# Shaping a nanobody interface against a HIRAN domain protein

The target was a HIRAN domain-containing protein from Gulosibacter macacae: MLADSRVTRRRKKLDDLQVVDLSGLDTIRQKVKGVSFYLSVNERKHAVANSFMLVRDPRNEYDSNAVGVYSPEGRQVGHVSASRAVILAPEFDRIGADAYRVSGAPPNTEGSVVPFIDLPTAPAIRAFAAAWIAGDASGVAD

The starting binder was a nanobody (VHH): QVQLVETGGGLVQPGGSLRLSCTASGFTFSSYIMTWYRQAPGKQRELVAVITSSGSYTNYTDSVRGRFTISRDNTKNMVYLQMNSLKPEDTAVYYCNVFSSSSWGQGTQVTVSS

This is the structural model for those sequences.
């Protein structure tokens, strides 16, 4: 067994979603967008998550690069900004996982009323996707 | 409190079709990833299909891909599983669930046999 890594190989028997962990990459911290459509003020007050799942939304009628942001429990809390989504979406589509885990922070700091997510830099995600396709970042998960 | 009610199961011949429905209440349904699972006798419960909050992304276990379709109606708090080209190995109790919930409904029995 070679599952010493959080990285999963190509899809195998689906017992759970294939989640690829990107939290070890070089990142830029960004605010989650659109939070008021998903979380009330009270829900933001009680939010404690410091990691999130990014999920592609390729059939979004407004932005084919759209990337949704979900709590670890699977609740949508917002989306990635359009400017970052245009960079990330093609690489996520090359990887083809169900979701991508990133670190972040809950609302409550420095005047922020929304969560933060730590998004891979363009060089980091491009290198990761290339290695994934070549099989260098893979192991049989699970 | 989260409540999930599955309906639409039954006895069907191989090659037949069924549509399962799940009515959800007690949470903000439209914001959650929803799933279908199944459990055959003596087997562990296994993920069958997943759908994101808007319905824009779906995925399936390999054994049902191309035959089953998950969908949702956020105005009715419902998730569906259209099952076509049913096989005896699809025989199981089917459950809907919220992505990471440990709360399960009663399920609905699907039996595929001649």
């Amino acid at each position: 067994m070679l599952a010493d890594s959080r990285v999963t190989r190509r899809r195998k028997k689906l017992d759970d979603l294939q989640v690829v962990d990107l939290s070890g990459l070089d990142t830029i911290r960004q605010k989650v967008k659109g939070v008021s459509f998903y979380l009330s003020v009270n829900e933001r007050k009680h939010a404690v998550a410091n990691s999130f799942m990014l999920v592609r939304d390729p059939r979004n009628e407004y932005d084919s690069n759209a990337v949704g942001v979900y709590s670890p429990e699977g609740r949508q809390v917002g989306h990635v900004s359009a400017s970052r989504a245009v960079i990330l979406a093609p690489e996520f589509d090359r990887i083809g996982a169900d979701a991508y885990r990133v670190s972040g922070a809950p609302p409550n700091t420095e005047g922020s009323v929304v969560p933060f997510i730590d998004l891979p830099t363009a060089p980091a995600i491009r290198a990761f996707a290339a290695a994934w396709i070549a099989g260098d970042a893979s192991g049989v998960a699970d | 409190q989260v409540q999930l009610v599955e309906t639409g199961g039954g006895l069907v011949q191989p090659g037949g079709s069924l549509r399962l429905s799940c009515t959800a209440s007690g949470f903000t349904f439209s914001s959650y990833i929803m799933t279908w699972y199944r459990q055959a006798p003596g087997k562990q419960r296994e993920l069958v299909a997943v759908i994101t909050s808007s319905g824009s992304y779906t995925n399936y276990t390999d054994s049902v891909r191309g035959r089953f379709t998950i969908s949702r109606d956020n105005t009715k708090n419902m998730v569906y599983l259209q099952m076509n080209s049913l096989k005896p190995e699809d025989t199981a109790v089917y459950y809907c669930n919220v992505f990471s919930s440990s709360s399960w409904g009663q399920g609905t029995q699907v039996t595929v046999s001649s």

Residues are numbered sequentially along each chain, without an antibody numbering scheme. The site centred on the target's strand residues Met53, Val55 and Tyr70, surrounded by loops. The binder's CDR1 lay along target Gly74, Arg75 and Gln76, while CDR2 reached target Asp57, Tyr70 and Asp98. In CDR3, binder Phe99 rested against target Leu17, Met53 and Gly74.

All structures and binding changes here were computed for each variant, and none was measured. Each design was compared with the incumbent, the best design up to that point.

## CDR1 and the far side of CDR2

The first design, Tyr32Ser, removed a CDR1 ring that lay against target Arg75. It was predicted to weaken binding and was set aside. The binder could not be placed reliably, so its new contacts were unknown. Serine was probably too small to replace the broad surface that a ring offers an arginine.

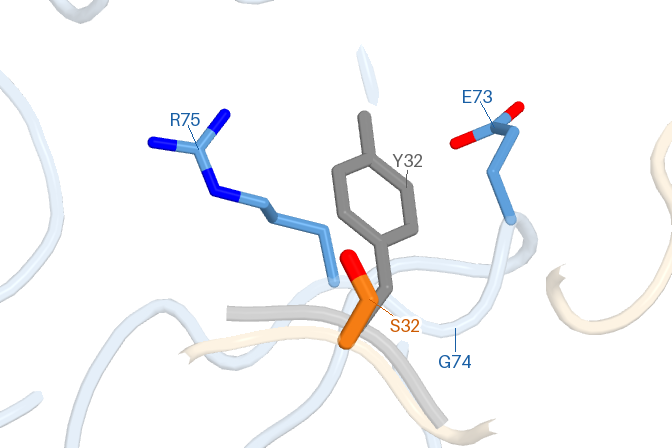
Tyr32Ser beside target Glu73, Gly74 and Arg75, with the old side chain in gray, the new one in orange and target residues in blue. Only one of the repeated predictions is pictured each time, with dashes for its possible hydrogen bonds; the discussion ignores those that don't recur across predictions.

In CDR2, Tyr57His replaced a tyrosine that touched target Val55 and Asp98 and hydrogen-bonded to the latter. Predicted binding weakened, and the starting design remained the incumbent. No dependable pose emerged, but the shorter histidine may have been unable to span both partners.

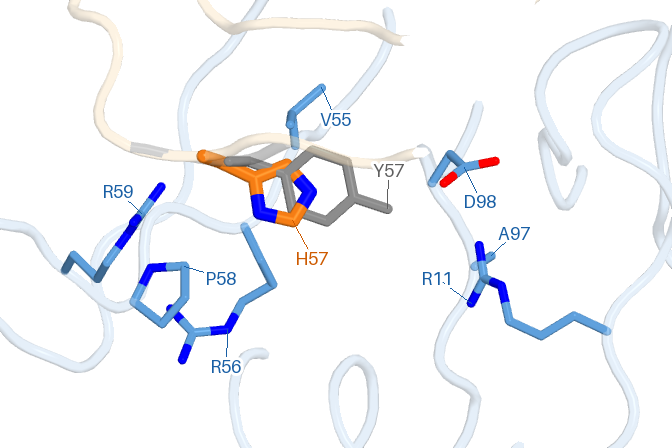
Tyr57His with target Val55, Pro58 and Asp98 among its neighbours.

Ser56Gly and Thr58Ile came together in CDR2. Binder Ser56 had hydrogen bonds with target Asp57 and, through backbone, Arg59, while binder Thr58 only grazed that arginine. The pair was predicted to strengthen binding and became the incumbent. Both new residues merely brushed the target, and binder Thr61 lost its contact with target Leu14, so the contacts did not explain the gain. Glycine may have eased the loop's turn, but neither mutation was tested alone.

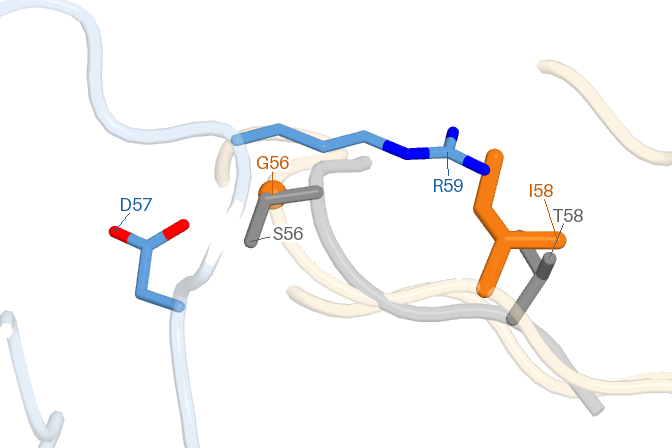
Ser56Gly and Thr58Ile near target Asp57 and Arg59.

## Around target Tyr70 and Gly74

Tyr32Trp enlarged the CDR1 ring, which now lay against target Glu73, Gly74 and Arg75. Predicted binding stayed about the same, so tyrosine was kept. Tryptophan touched the same three residues. Together with the serine result, this suggested that an aromatic face was useful here but extra ring area added little.

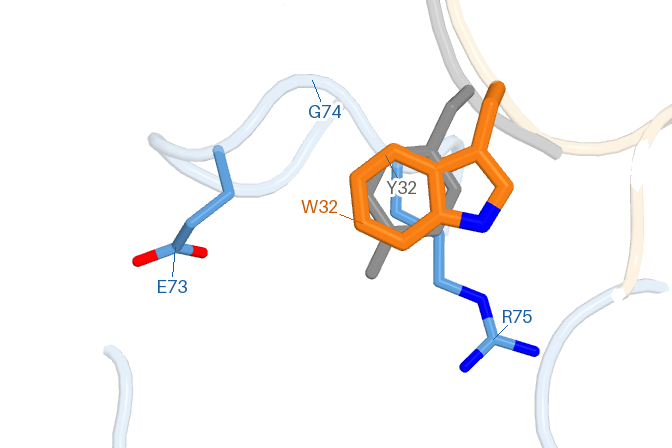
Tyr32Trp alongside target Glu73, Gly74 and Arg75.

Next door, Ile33Phe changed a residue that nestled against target Tyr70 and Gly74 and shared a backbone hydrogen bond with the glycine. The mutation was predicted to weaken binding greatly. Phenylalanine kept that bond and reached target Leu17 and Val55 as well as Tyr70, but it no longer packed against the glycine, and binder Thr52 lost touch with target Tyr70. The ring probably disturbed a close fit, despite its added contacts.

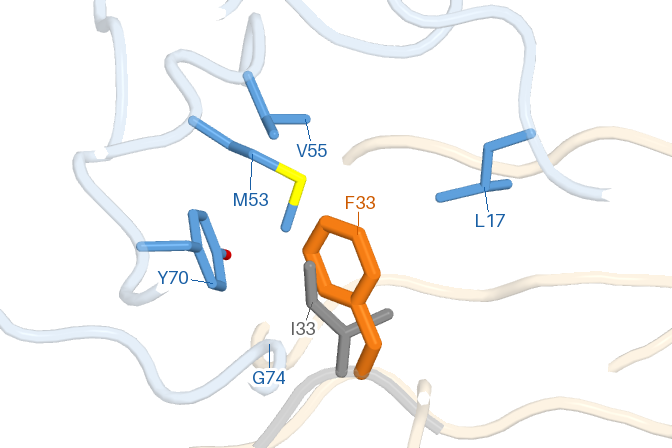
Ile33Phe among target Leu17, Met53, Val55, Tyr70 and Gly74.

Ile33Leu placed an isomer at the same contact with target Tyr70 and Gly74. Modelled binding weakened, and isoleucine stayed. Leucine retained the backbone bond and the tyrosine contact but, like phenylalanine, lost the packing against target Gly74. Isoleucine's shape, branched close to the backbone, seemed to matter beyond its hydrophobicity.

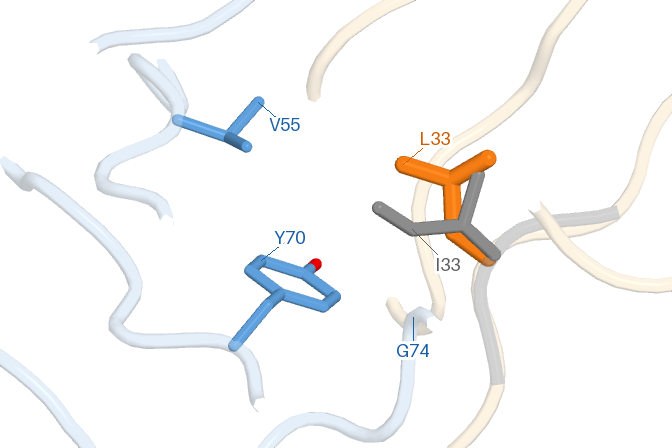
Ile33Leu with target Val55, Tyr70 and Gly74.

Ser53Val and Tyr57Asn were combined in CDR2. The serine had hydrogen-bonded to target Tyr70 and Gln76, and the tyrosine had engaged target Val55 and Asp98. A large loss of binding was predicted, and the pair was dropped. There was no trustworthy pose to inspect. Losing the serine hydroxyl, the tyrosine ring or both could have been responsible.

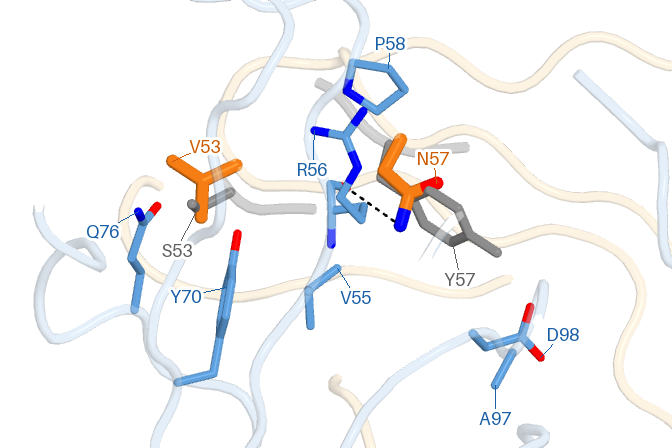
Ser53Val and Tyr57Asn with target residues including Val55, Tyr70, Gln76 and Asp98.

## The rim of the site

Ser31Tyr altered a CDR1 residue whose backbone hydrogen-bonded to that of target Gln76. Predicted binding was essentially unchanged, and the incumbent stood. The tyrosine preserved that bond, leaned on target Tyr38 and Arg75, and hydrogen-bonded to the backbone of target Phe37. The shared backbone bond may have been what counted at this position.

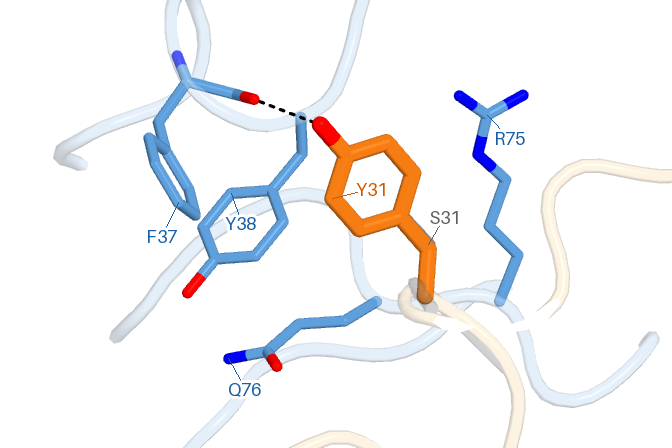
Ser31Tyr near target Phe37, Tyr38, Arg75 and Gln76.

Asn59Tyr replaced a CDR2 hydrogen-bond partner of target Asp98. It made no clear difference to computed binding and was not retained. The tyrosine met target Leu17 instead, and binder Ser100 gained a contact with target Glu73. A polar interaction had apparently been traded for packing of similar worth.

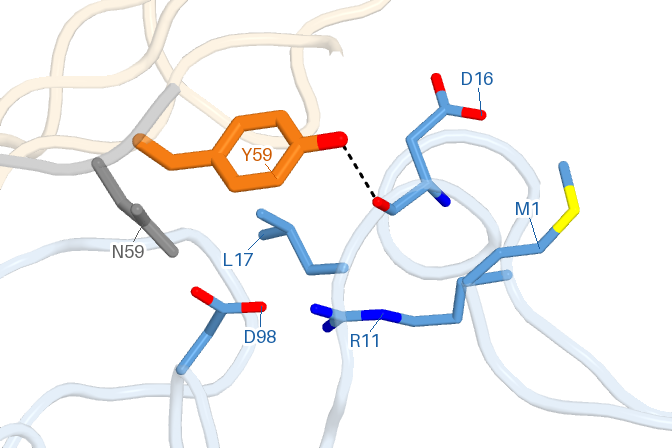
Asn59Tyr with target Asp16, Leu17 and Asp98 nearby.

In CDR3, Ser100Arg put a long, positive side chain where serine had no consistent target contact. Binding was predicted to remain about level, so the incumbent was unchanged. The arginine formed a salt bridge with target Asp16 but also approached target Arg101, and the attraction and repulsion may have offset each other.

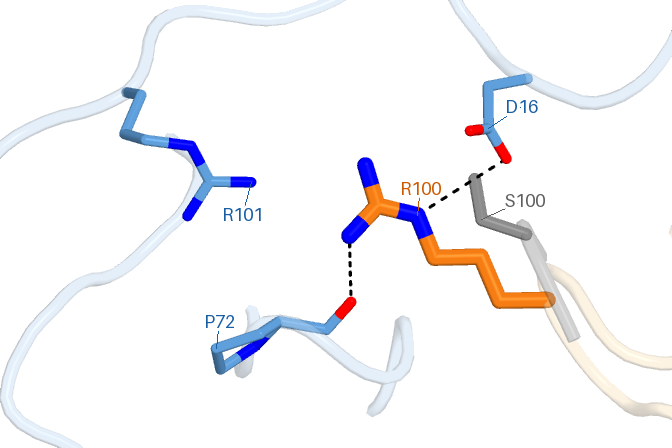
Ser100Arg with target Asp16, Pro72 and Arg101.

## The CDR2 strand and turn

Val50Ser and Gly56Leu were made together. Binder Val50 had rested on target Leu17, while binder Gly56 skimmed target Asp57, Pro58 and Arg59. The design was predicted to weaken binding sharply and was discarded. Its pose was too uncertain to interpret. A lost hydrophobic contact and a crowded turn were both plausible causes, and they could not be separated.

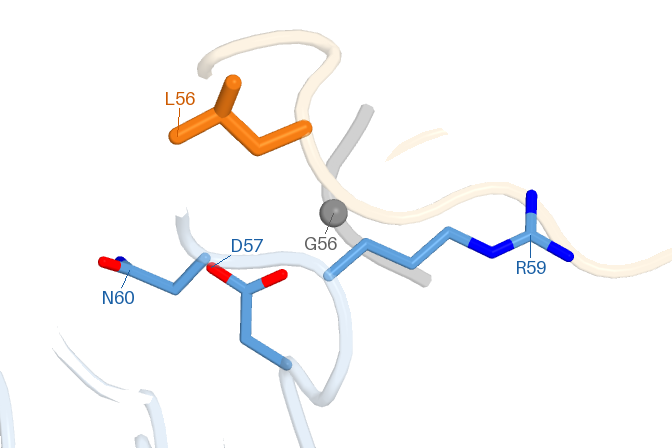
Gly56Leu beside target Asp57, Arg59 and Asn60.

Ser53Leu exchanged the hydroxyl that bonded to target Tyr70 and Gln76 for a hydrocarbon side chain. Predicted binding fell steeply, and serine remained. Leucine touched both partners but could hydrogen-bond to neither. Binder Thr52 also lost its contact with target Tyr70, and a new framework contact between binder Glu46 and target Asp15 evidently did not compensate. The position appeared to need a small polar group.

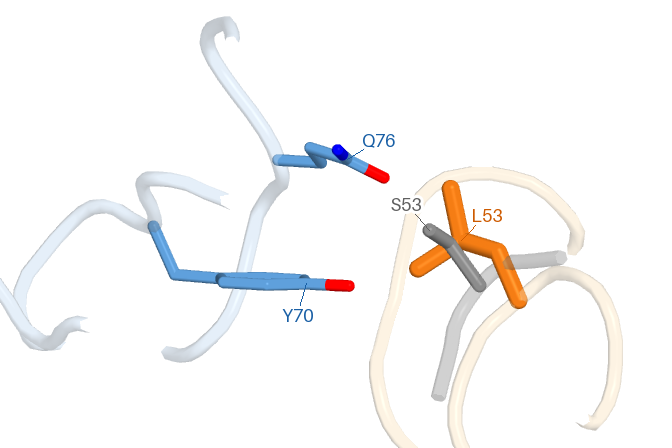
Ser53Leu with target Tyr70 and Gln76.

Ser53Gln changed the same partner of target Tyr70 and Gln76, accompanied by Gly55Thr at a position in faint contact with target Arg59. The two were predicted to weaken binding and were not kept. Glutamine bonded only to target Gln76, threonine still hardly met the target, and binder Tyr37 gained a contact with target Asp16. Glutamine may have been too long to bridge both partners, although the loss of glycine could also have contributed.

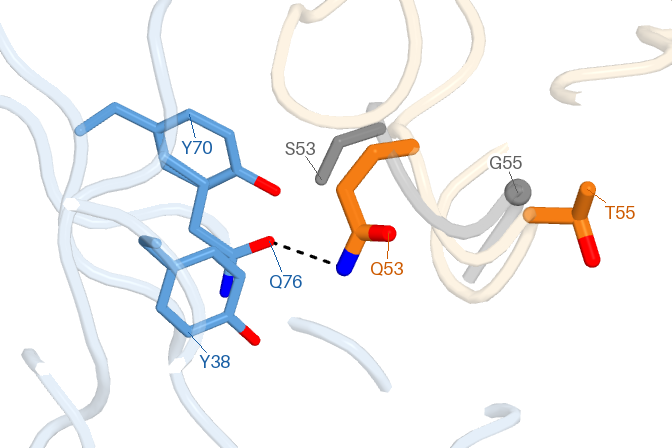
Ser53Gln and Gly55Thr with target Tyr38, Tyr70 and Gln76.

Thr52Asn introduced an amide where threonine had leaned against target Tyr70. It was predicted to strengthen binding greatly and became the incumbent. Asparagine hydrogen-bonded to target Asp57 and Tyr70. Around it, binder Ser54 gained a hydrogen bond to target Asp57, binder Gly56 made a backbone bond with target Arg59, and binder Tyr57 reached target Pro58. The amide probably helped seat the whole loop.

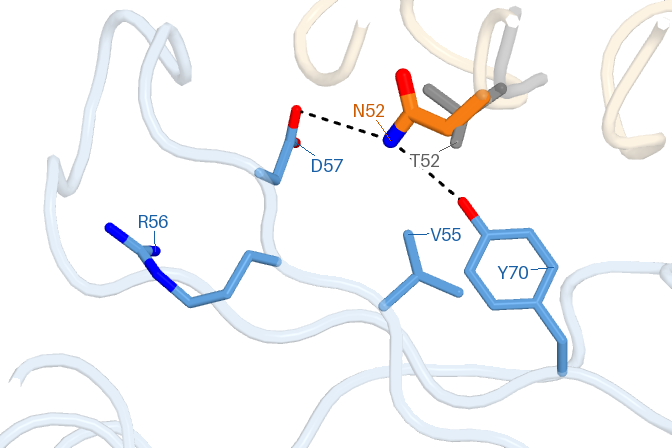
Thr52Asn among target Val55, Arg56, Asp57 and Tyr70.

## The CDR3 edge

Ser100Arg was tried again on this incumbent, in which the serine touched target Glu73. This time it was predicted to strengthen binding, and it was carried forward. The arginine lay against target Leu17 and formed a salt bridge with target Asp142, though it remained near target Arg101. The change in CDR2 may have positioned the binder for a more useful charge pairing, illustrating how a mutation's value can depend on its background.

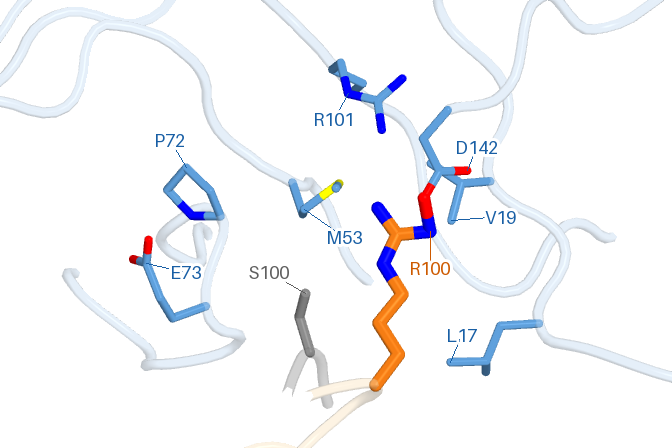
Ser100Arg with target residues including Leu17, Glu73, Arg101 and Asp142.

## The whole interface

The best design combined Thr52Asn, Ser56Gly, Thr58Ile and Ser100Arg: QVQLVETGGGLVQPGGSLRLSCTASGFTFSSYIMTWYRQAPGKQRELVAVINSSGGYINYTDSVRGRFTISRDNTKNMVYLQMNSLKPEDTAVYYCNVFRSSSWGQGTQVTVSS

It was predicted to bind far more strongly than the starting design, with a confidently modelled interface. In this complex, binder Asn52 kept its hydrogen bond to target Tyr70, but its bond to target Asp57 and the backbone bond from binder Gly56 were no longer evident.

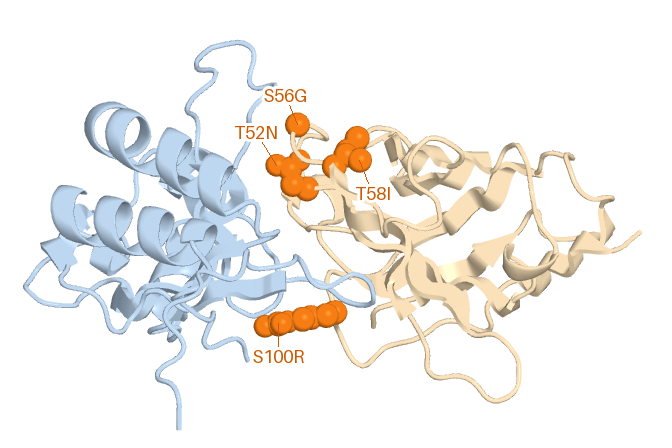
The whole final complex, with the target in pale blue, the binder in pale orange and the mutated side chains as orange spheres.

The predictions favored a compact, polar CDR2 facing target Asp57, Tyr70 and Gln76, with asparagine at binder position 52 and serines at 53 and 54. Binder Tyr57 supplied a ring and a hydroxyl for target Val55 and Asp98, while binder Gly56 and Ile58 were supported only as a pair. In CDR1, the preference was for an aromatic residue at 32 and isoleucine at 33. Binder Val50 and Phe99 covered target Leu17, and arginine at binder position 100 helped once Asn52 was present.

The predictions argued against serine at binder position 32, leucine or phenylalanine at 33, larger side chains at 53 and shorter ones at 57. Added aromatic bulk at 31, 32 or 59 brought no clear benefit.